# Antibody variants against a Brevundimonas serralysin C-terminal domain protein

The target is the peptidase M10 serralysin C-terminal domain-containing protein from Brevundimonas sp. Leaf363.

Target sequence: MTGKASSDTFVFTSTADSTVADSDRITDLNDTSDKIDFRQIDGDVNTAGVQGFTIVDSFSGHAGELVLSYDAGTDITSLTVDVNGDGQADMLVRLNGEHESFDRFLFGGG

Starting Fv, numbered sequentially along each chain: VH: EVQLVESGGGLVQPGGSLRLSCAASGFTLSNYETHWVRQAPGKGLEWVASIDLDRDITSYADSVKGRFTISADTSKNTAYLQMNSLRAEDTAVYYCARNDRRKGVKGYMAYWGQGTLVTVSS VL: DIQMTQSPSSLSASVGDRVTITCRASQSVITKLAWYQQKPGKAPKLLIYSASNLQSGVPSRFSGSRSGTDFTLTISSLQPEDFATYYCQQSFVVPFTFGQGTKVEIK

All structures and outcomes here are computed predictions, unverified by experiment.

## 1. VH R55G and VL F92V

VH Arg55 rests against the target's Val56. VL Phe92 touches target Phe59 and Ala89, and forms a backbone hydrogen bond with Phe59.

The modelled interaction gets much weaker, and the mutant has no reliable placement. Both replacements remove side-chain surface, so either could be responsible.

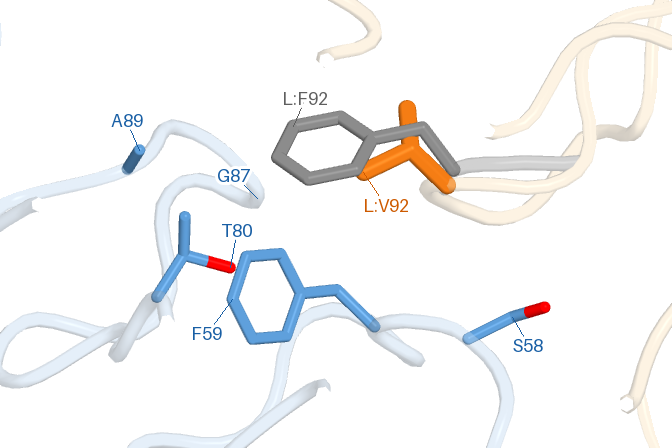
VL F92V overlaid on the earlier pose near target Phe59 and Ala89, with the old side chain gray, the new one orange and target residues blue. In every panel, a dashed line is a polar contact in that particular model; the text follows the consensus of the predictions, so the two can differ.

## 2. VL T31N and VL F92L

VL Thr31 hydrogen-bonds to the target's Ser69 and touches its Asp71, while VL Phe92 lies against target Phe59 and Ala89.

This mutant is predicted to bind far more weakly, and its position is uncertain. Leucine lacks the flat ring and asparagine changes the hydrogen-bond geometry, but their effects cannot be separated.

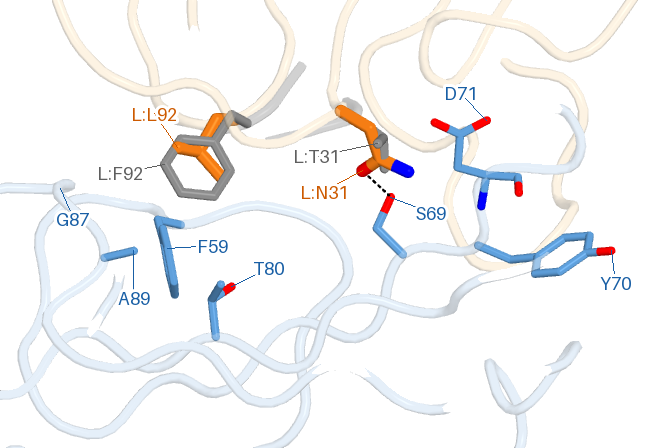
VL T31N and F92L near target Phe59, Ser69 and Asp71.

## 3. VL S50I

VL Ser50 only grazes the target's Ser69, Tyr70, Asp71 and Glu100.

Isoleucine is expected to hurt badly. It contacts target Asp71, while VL Thr31 loses both Ser69 and Asp71, and VL Ile30 loses target Thr80. VH Lys106 gains a salt bridge to target Asp57, but VH Asp52 also approaches that negative charge. The bulkier side chain probably displaces the neighbouring loop.

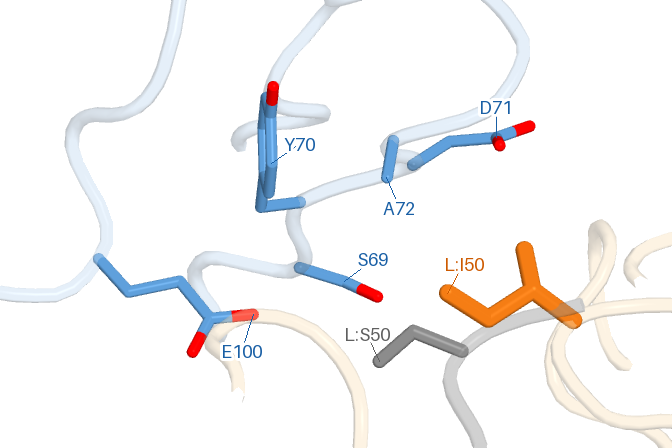
VL S50I beside target Ser69, Tyr70 and Asp71.

## 4. VH K106G and VL I30F

VH Lys106 lies against the target's Asp57, and VL Ile30 covers target Ser78 and Thr80.

The modelled interaction gets much stronger, making this the running best. The pose shifts: VL Phe30 also reaches target Leu92, and VH Gly106 hardly meets the target. VH Arg55, VH Ile57 and VL Gln27 pick up target Glu65, His62 and Gln88, respectively. VH Glu33 escapes the like charge of target Asp57, although VH Lys103 loses its salt bridge to target Glu98. Broader hydrophobic contact and extra room could both contribute.

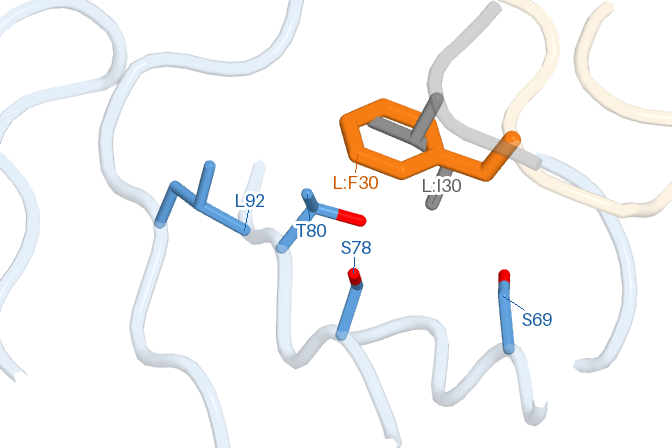
VL I30F with target Ser78, Thr80 and Leu92.

## 5. VH S59Y and VL T31L

VH Ser59 skims the target's Ser60. VL Thr31 now touches target Tyr70 and Asp71, hydrogen-bonding to the Tyr70 backbone.

Predicted binding falls far below the running best, and no convincing pose emerges. Tyrosine may crowd the interface, or leucine's missing hydroxyl may matter.

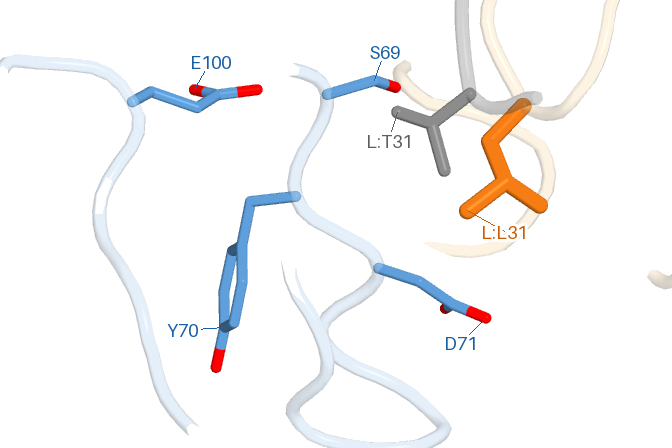
VL T31L near target Ser69, Tyr70 and Asp71.

## 6. VH I57L

VH Ile57 leans on the target's His62.

The modelled interaction is essentially unchanged, so isoleucine stays. Leucine makes the same contact, suggesting that either branching pattern fits.

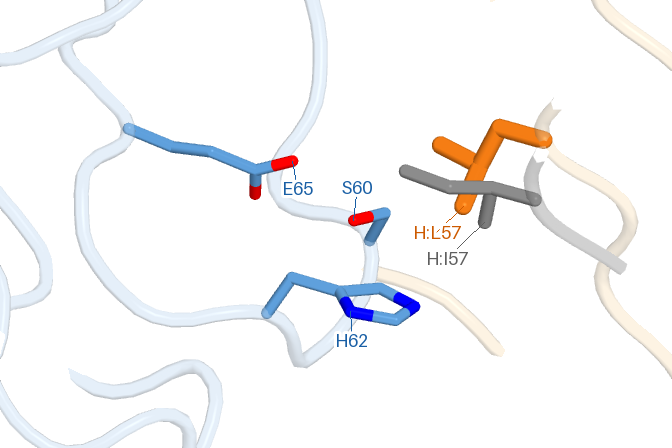
VH I57L beside target His62.

## 7. VL K32M and VL F92Q

VL Lys32 hydrogen-bonds to the backbone of target Leu68 and touches Ser69. VL Phe92 retains its side-chain and backbone contacts with target Phe59.

Together, the replacements are expected to hurt severely, leaving the binding mode unresolved. Methionine cannot donate lysine's hydrogen bond and glutamine has no ring; either loss might account for it.

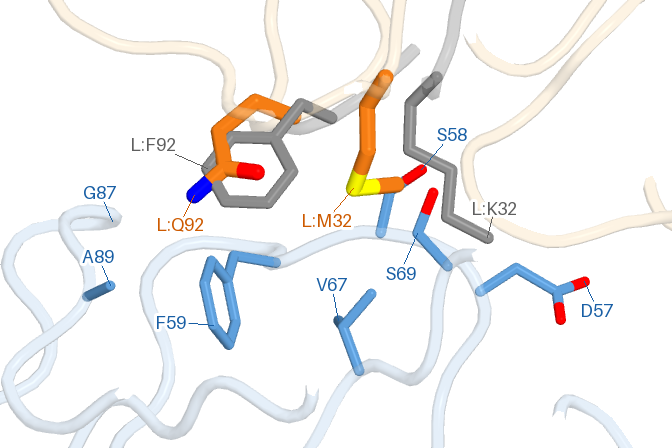
VL K32M and F92Q near target Phe59, Val67 and Ser69.

## 8. VL T31I

VL Thr31 sits against the target's Tyr70 and Asp71, hydrogen-bonded to the Tyr70 backbone.

The mutant is predicted to bind much more weakly. Isoleucine touches target Ser69 and Asp71 without that bond. VL Lys32 also loses its bond to target Leu68, and VH Arg55 its close contact with target Glu65. Threonine's size and hydroxyl probably both matter, which would fit the asparagine and leucine mutants too.

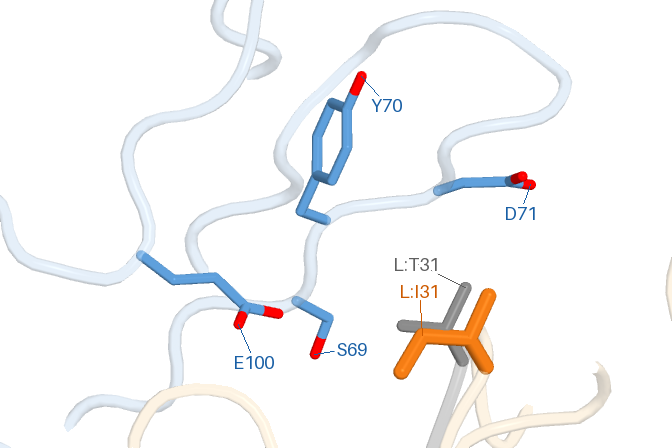
VL T31I against target Ser69, Tyr70 and Asp71.

## 9. VH R55M and VH G104N

VH Arg55 forms a salt bridge with the target's Glu65. VH Gly104 only brushes target Asp57 and Glu100.

The modelled interaction weakens sharply, with no dependable pose. Methionine removes the charge pairing, while asparagine may crowd or reshape the loop. Neither is tested alone.

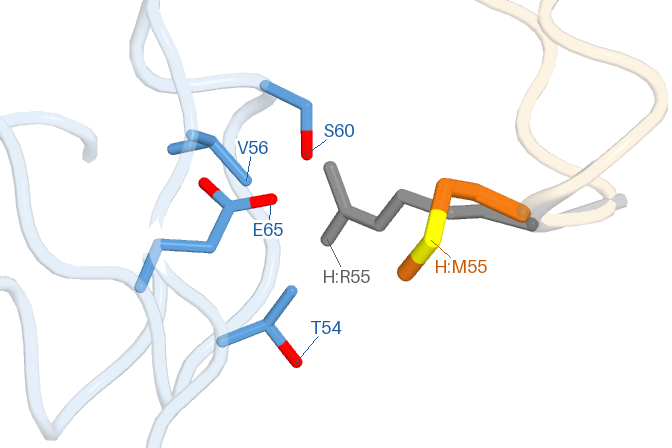
VH R55M overlaid on the earlier pose near target Val56 and Glu65.

## 10. VL F30N

VL Phe30 spans the target's Ser78, Thr80 and Leu92.

A large drop in predicted binding follows. Asparagine keeps only a hydrogen bond to target Ser78. VL Thr31 regains its bond to target Ser69, but VL Gln27 loses target Gln88 and VH Glu33 returns toward target Asp57. This patch apparently needs hydrophobic coverage more than a hydrogen bond.

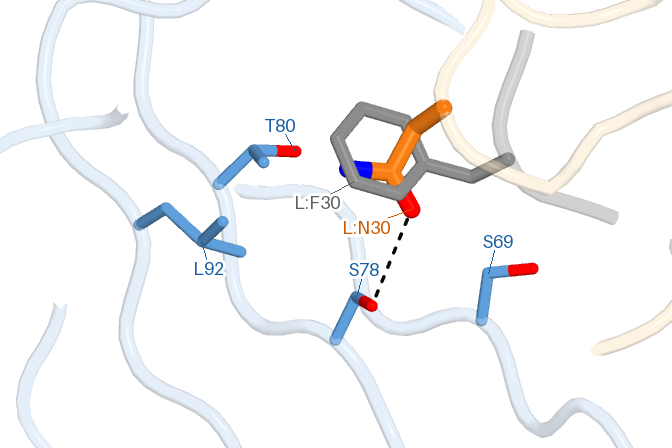
VL F30N facing target Ser78, Thr80 and Leu92.

## 11. VL V94K

VL Val94 touches the target's Ser60 and makes a backbone hydrogen bond with its Phe59.

This mutant is predicted to bind more tightly and becomes the running best. Lysine makes the same contacts, so they do not explain the gain. A positive charge may simply suit this acidic target.

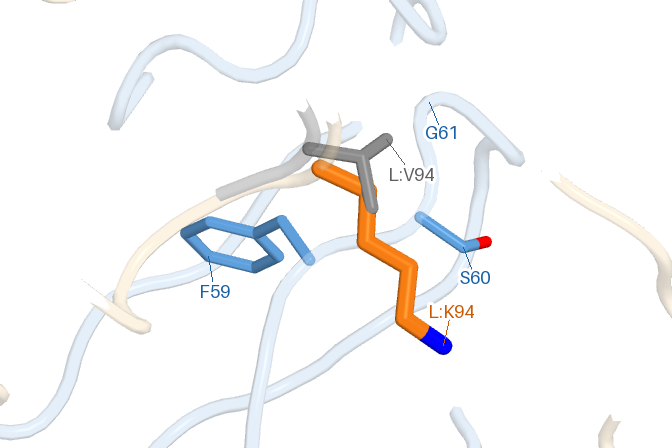
VL V94K beside target Phe59 and Ser60.

## 12. VL F92H

VL Phe92 meets the target's Phe59 through both ring and backbone.

The modelled interaction gets weaker. Histidine preserves both contacts, but VL Phe30 loses target Leu92 and VH Lys103 loses target Ser101. A smaller, more polar ring may seat the antibody less well, consistent with the earlier mutants lacking this phenylalanine.

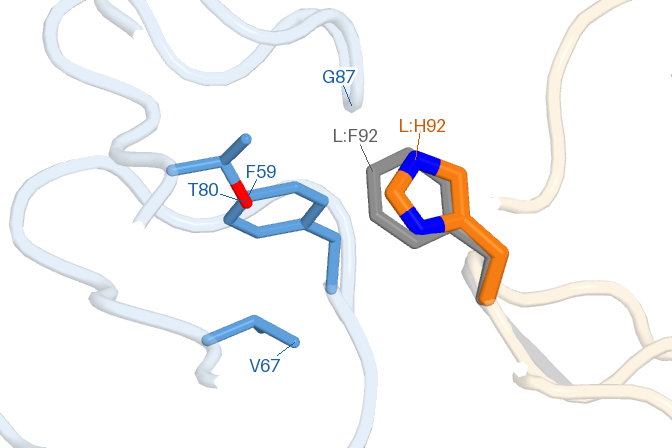
VL F92H near target Phe59, Val67 and Thr80.

## 13. VH R102Q

VH Arg102 has no lasting contact with the target.

Predicted binding holds about level, and arginine stays. Glutamine makes no steady contact either, though VH Gly106 gains a backbone hydrogen bond to target Asp57. This side chain seems to contribute little.

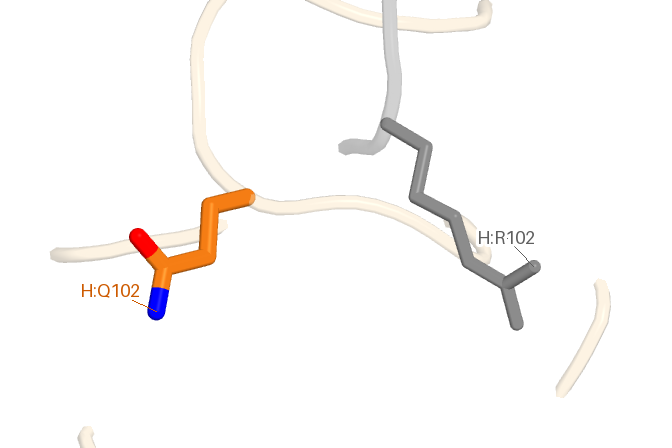
VH R102Q, with the old binder overlaid on the new pose and no target residue close enough to draw.

## 14. VH K103R

VH Lys103 rests on the target's Ser101.

The replacement is expected to make little difference and is not kept. Arginine adds contact with target Ile55 and hydrogen bonds to the backbone of Glu100, Ser101 and Phe102, while VH Gly106 again bonds to target Asp57. The cost of desolvating and ordering these groups may cancel the benefit.

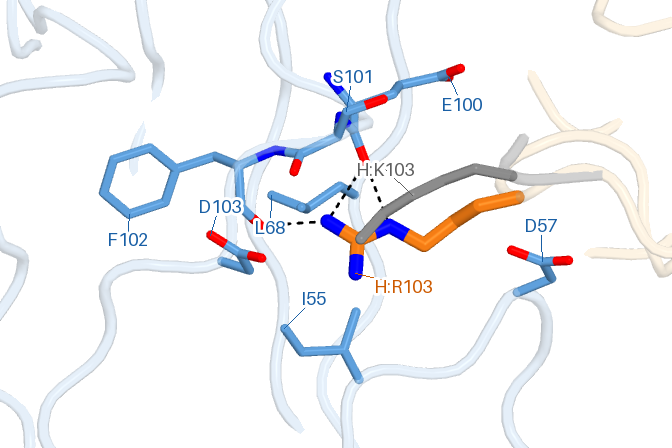
VH K103R with target Ile55, Glu100, Ser101 and Phe102.

## 15. VL S91T

VL Ser91 hydrogen-bonds through its backbone to the target's Ser58.

The modelled interaction barely moves, so serine remains. Threonine keeps the bond, and its extra methyl group evidently fits.

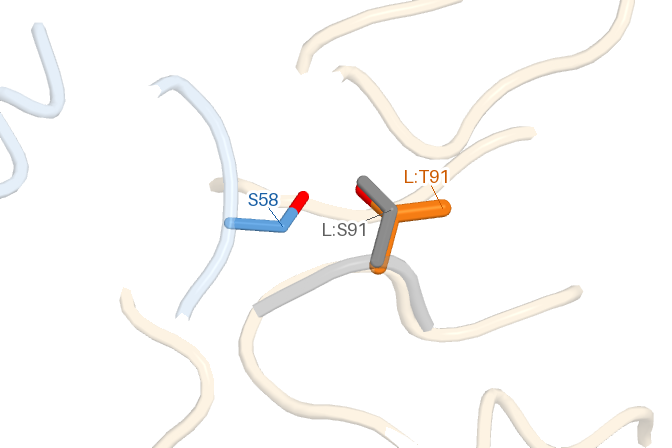
VL S91T beside target Ser58.

## 16. VL S91R and VL F96Y

Both residues meet the target's Ser58: VL Ser91 by a backbone hydrogen bond, VL Phe96 with its ring.

The pair is predicted to bind more weakly. VL Tyr96 adds a hydrogen bond to target Ser58, but VL Arg91 loses its own, and VH Lys103 leaves target Ser101. Arginine may be too bulky here, though tyrosine could share the blame.

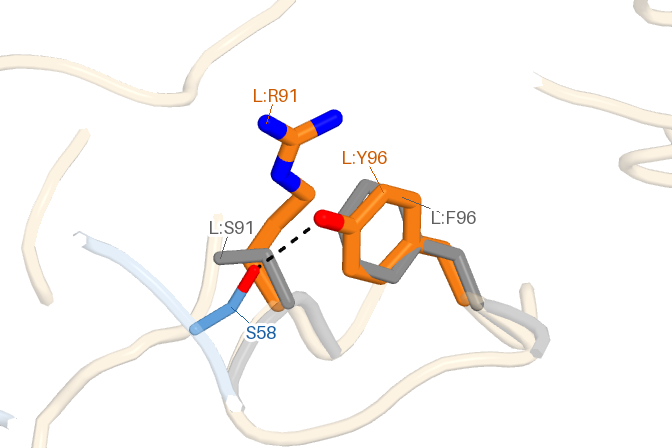
VL S91R and F96Y around target Ser58.

## What this target wants from a binder

The best design is mutant 11, carrying VH K106G, VL I30F and VL V94K. It has a confidently modelled interface and is predicted to bind much more tightly than the starting Fv.

Final sequence: VH: EVQLVESGGGLVQPGGSLRLSCAASGFTLSNYETHWVRQAPGKGLEWVASIDLDRDITSYADSVKGRFTISADTSKNTAYLQMNSLRAEDTAVYYCARNDRRKGVGGYMAYWGQGTLVTVSS VL: DIQMTQSPSSLSASVGDRVTITCRASQSVFTKLAWYQQKPGKAPKLLIYSASNLQSGVPSRFSGSRSGTDFTLTISSLQPEDFATYYCQQSFVKPFTFGQGTKVEIK

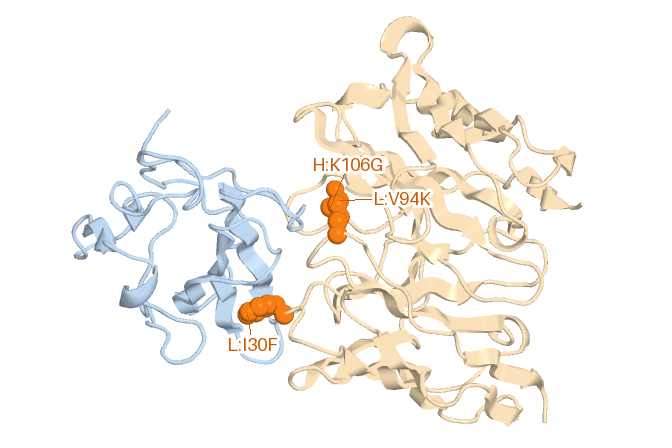
The final complex, with the target pale blue, the binder pale orange and changed side chains as orange spheres.

The predictions favor an interface carried mainly by VL. Position 30 suits a large hydrophobic ring over target Ser78, Thr80 and Leu92. VL Thr31 and Lys32 supply hydrogen bonds to the target backbone, and framework VL Arg66 pairs with target Asp71. The backbone of VL 91, 92 and 94 bonds to target Ser58 and Phe59, with serine or threonine suiting 91, phenylalanine 92 and lysine 94.

In VH, the predictions support Arg55 opposite target Glu65 and Gly106, though neither is tested alone. VH 57, 102 and 103 tolerate the replacements tried.

The modelled results argue against bulky aliphatic side chains at VL 31 or 50, and against smaller, polar ones at VL 30 or 92. Extra hydrogen bonds alone are not a dependable route to tighter predicted binding.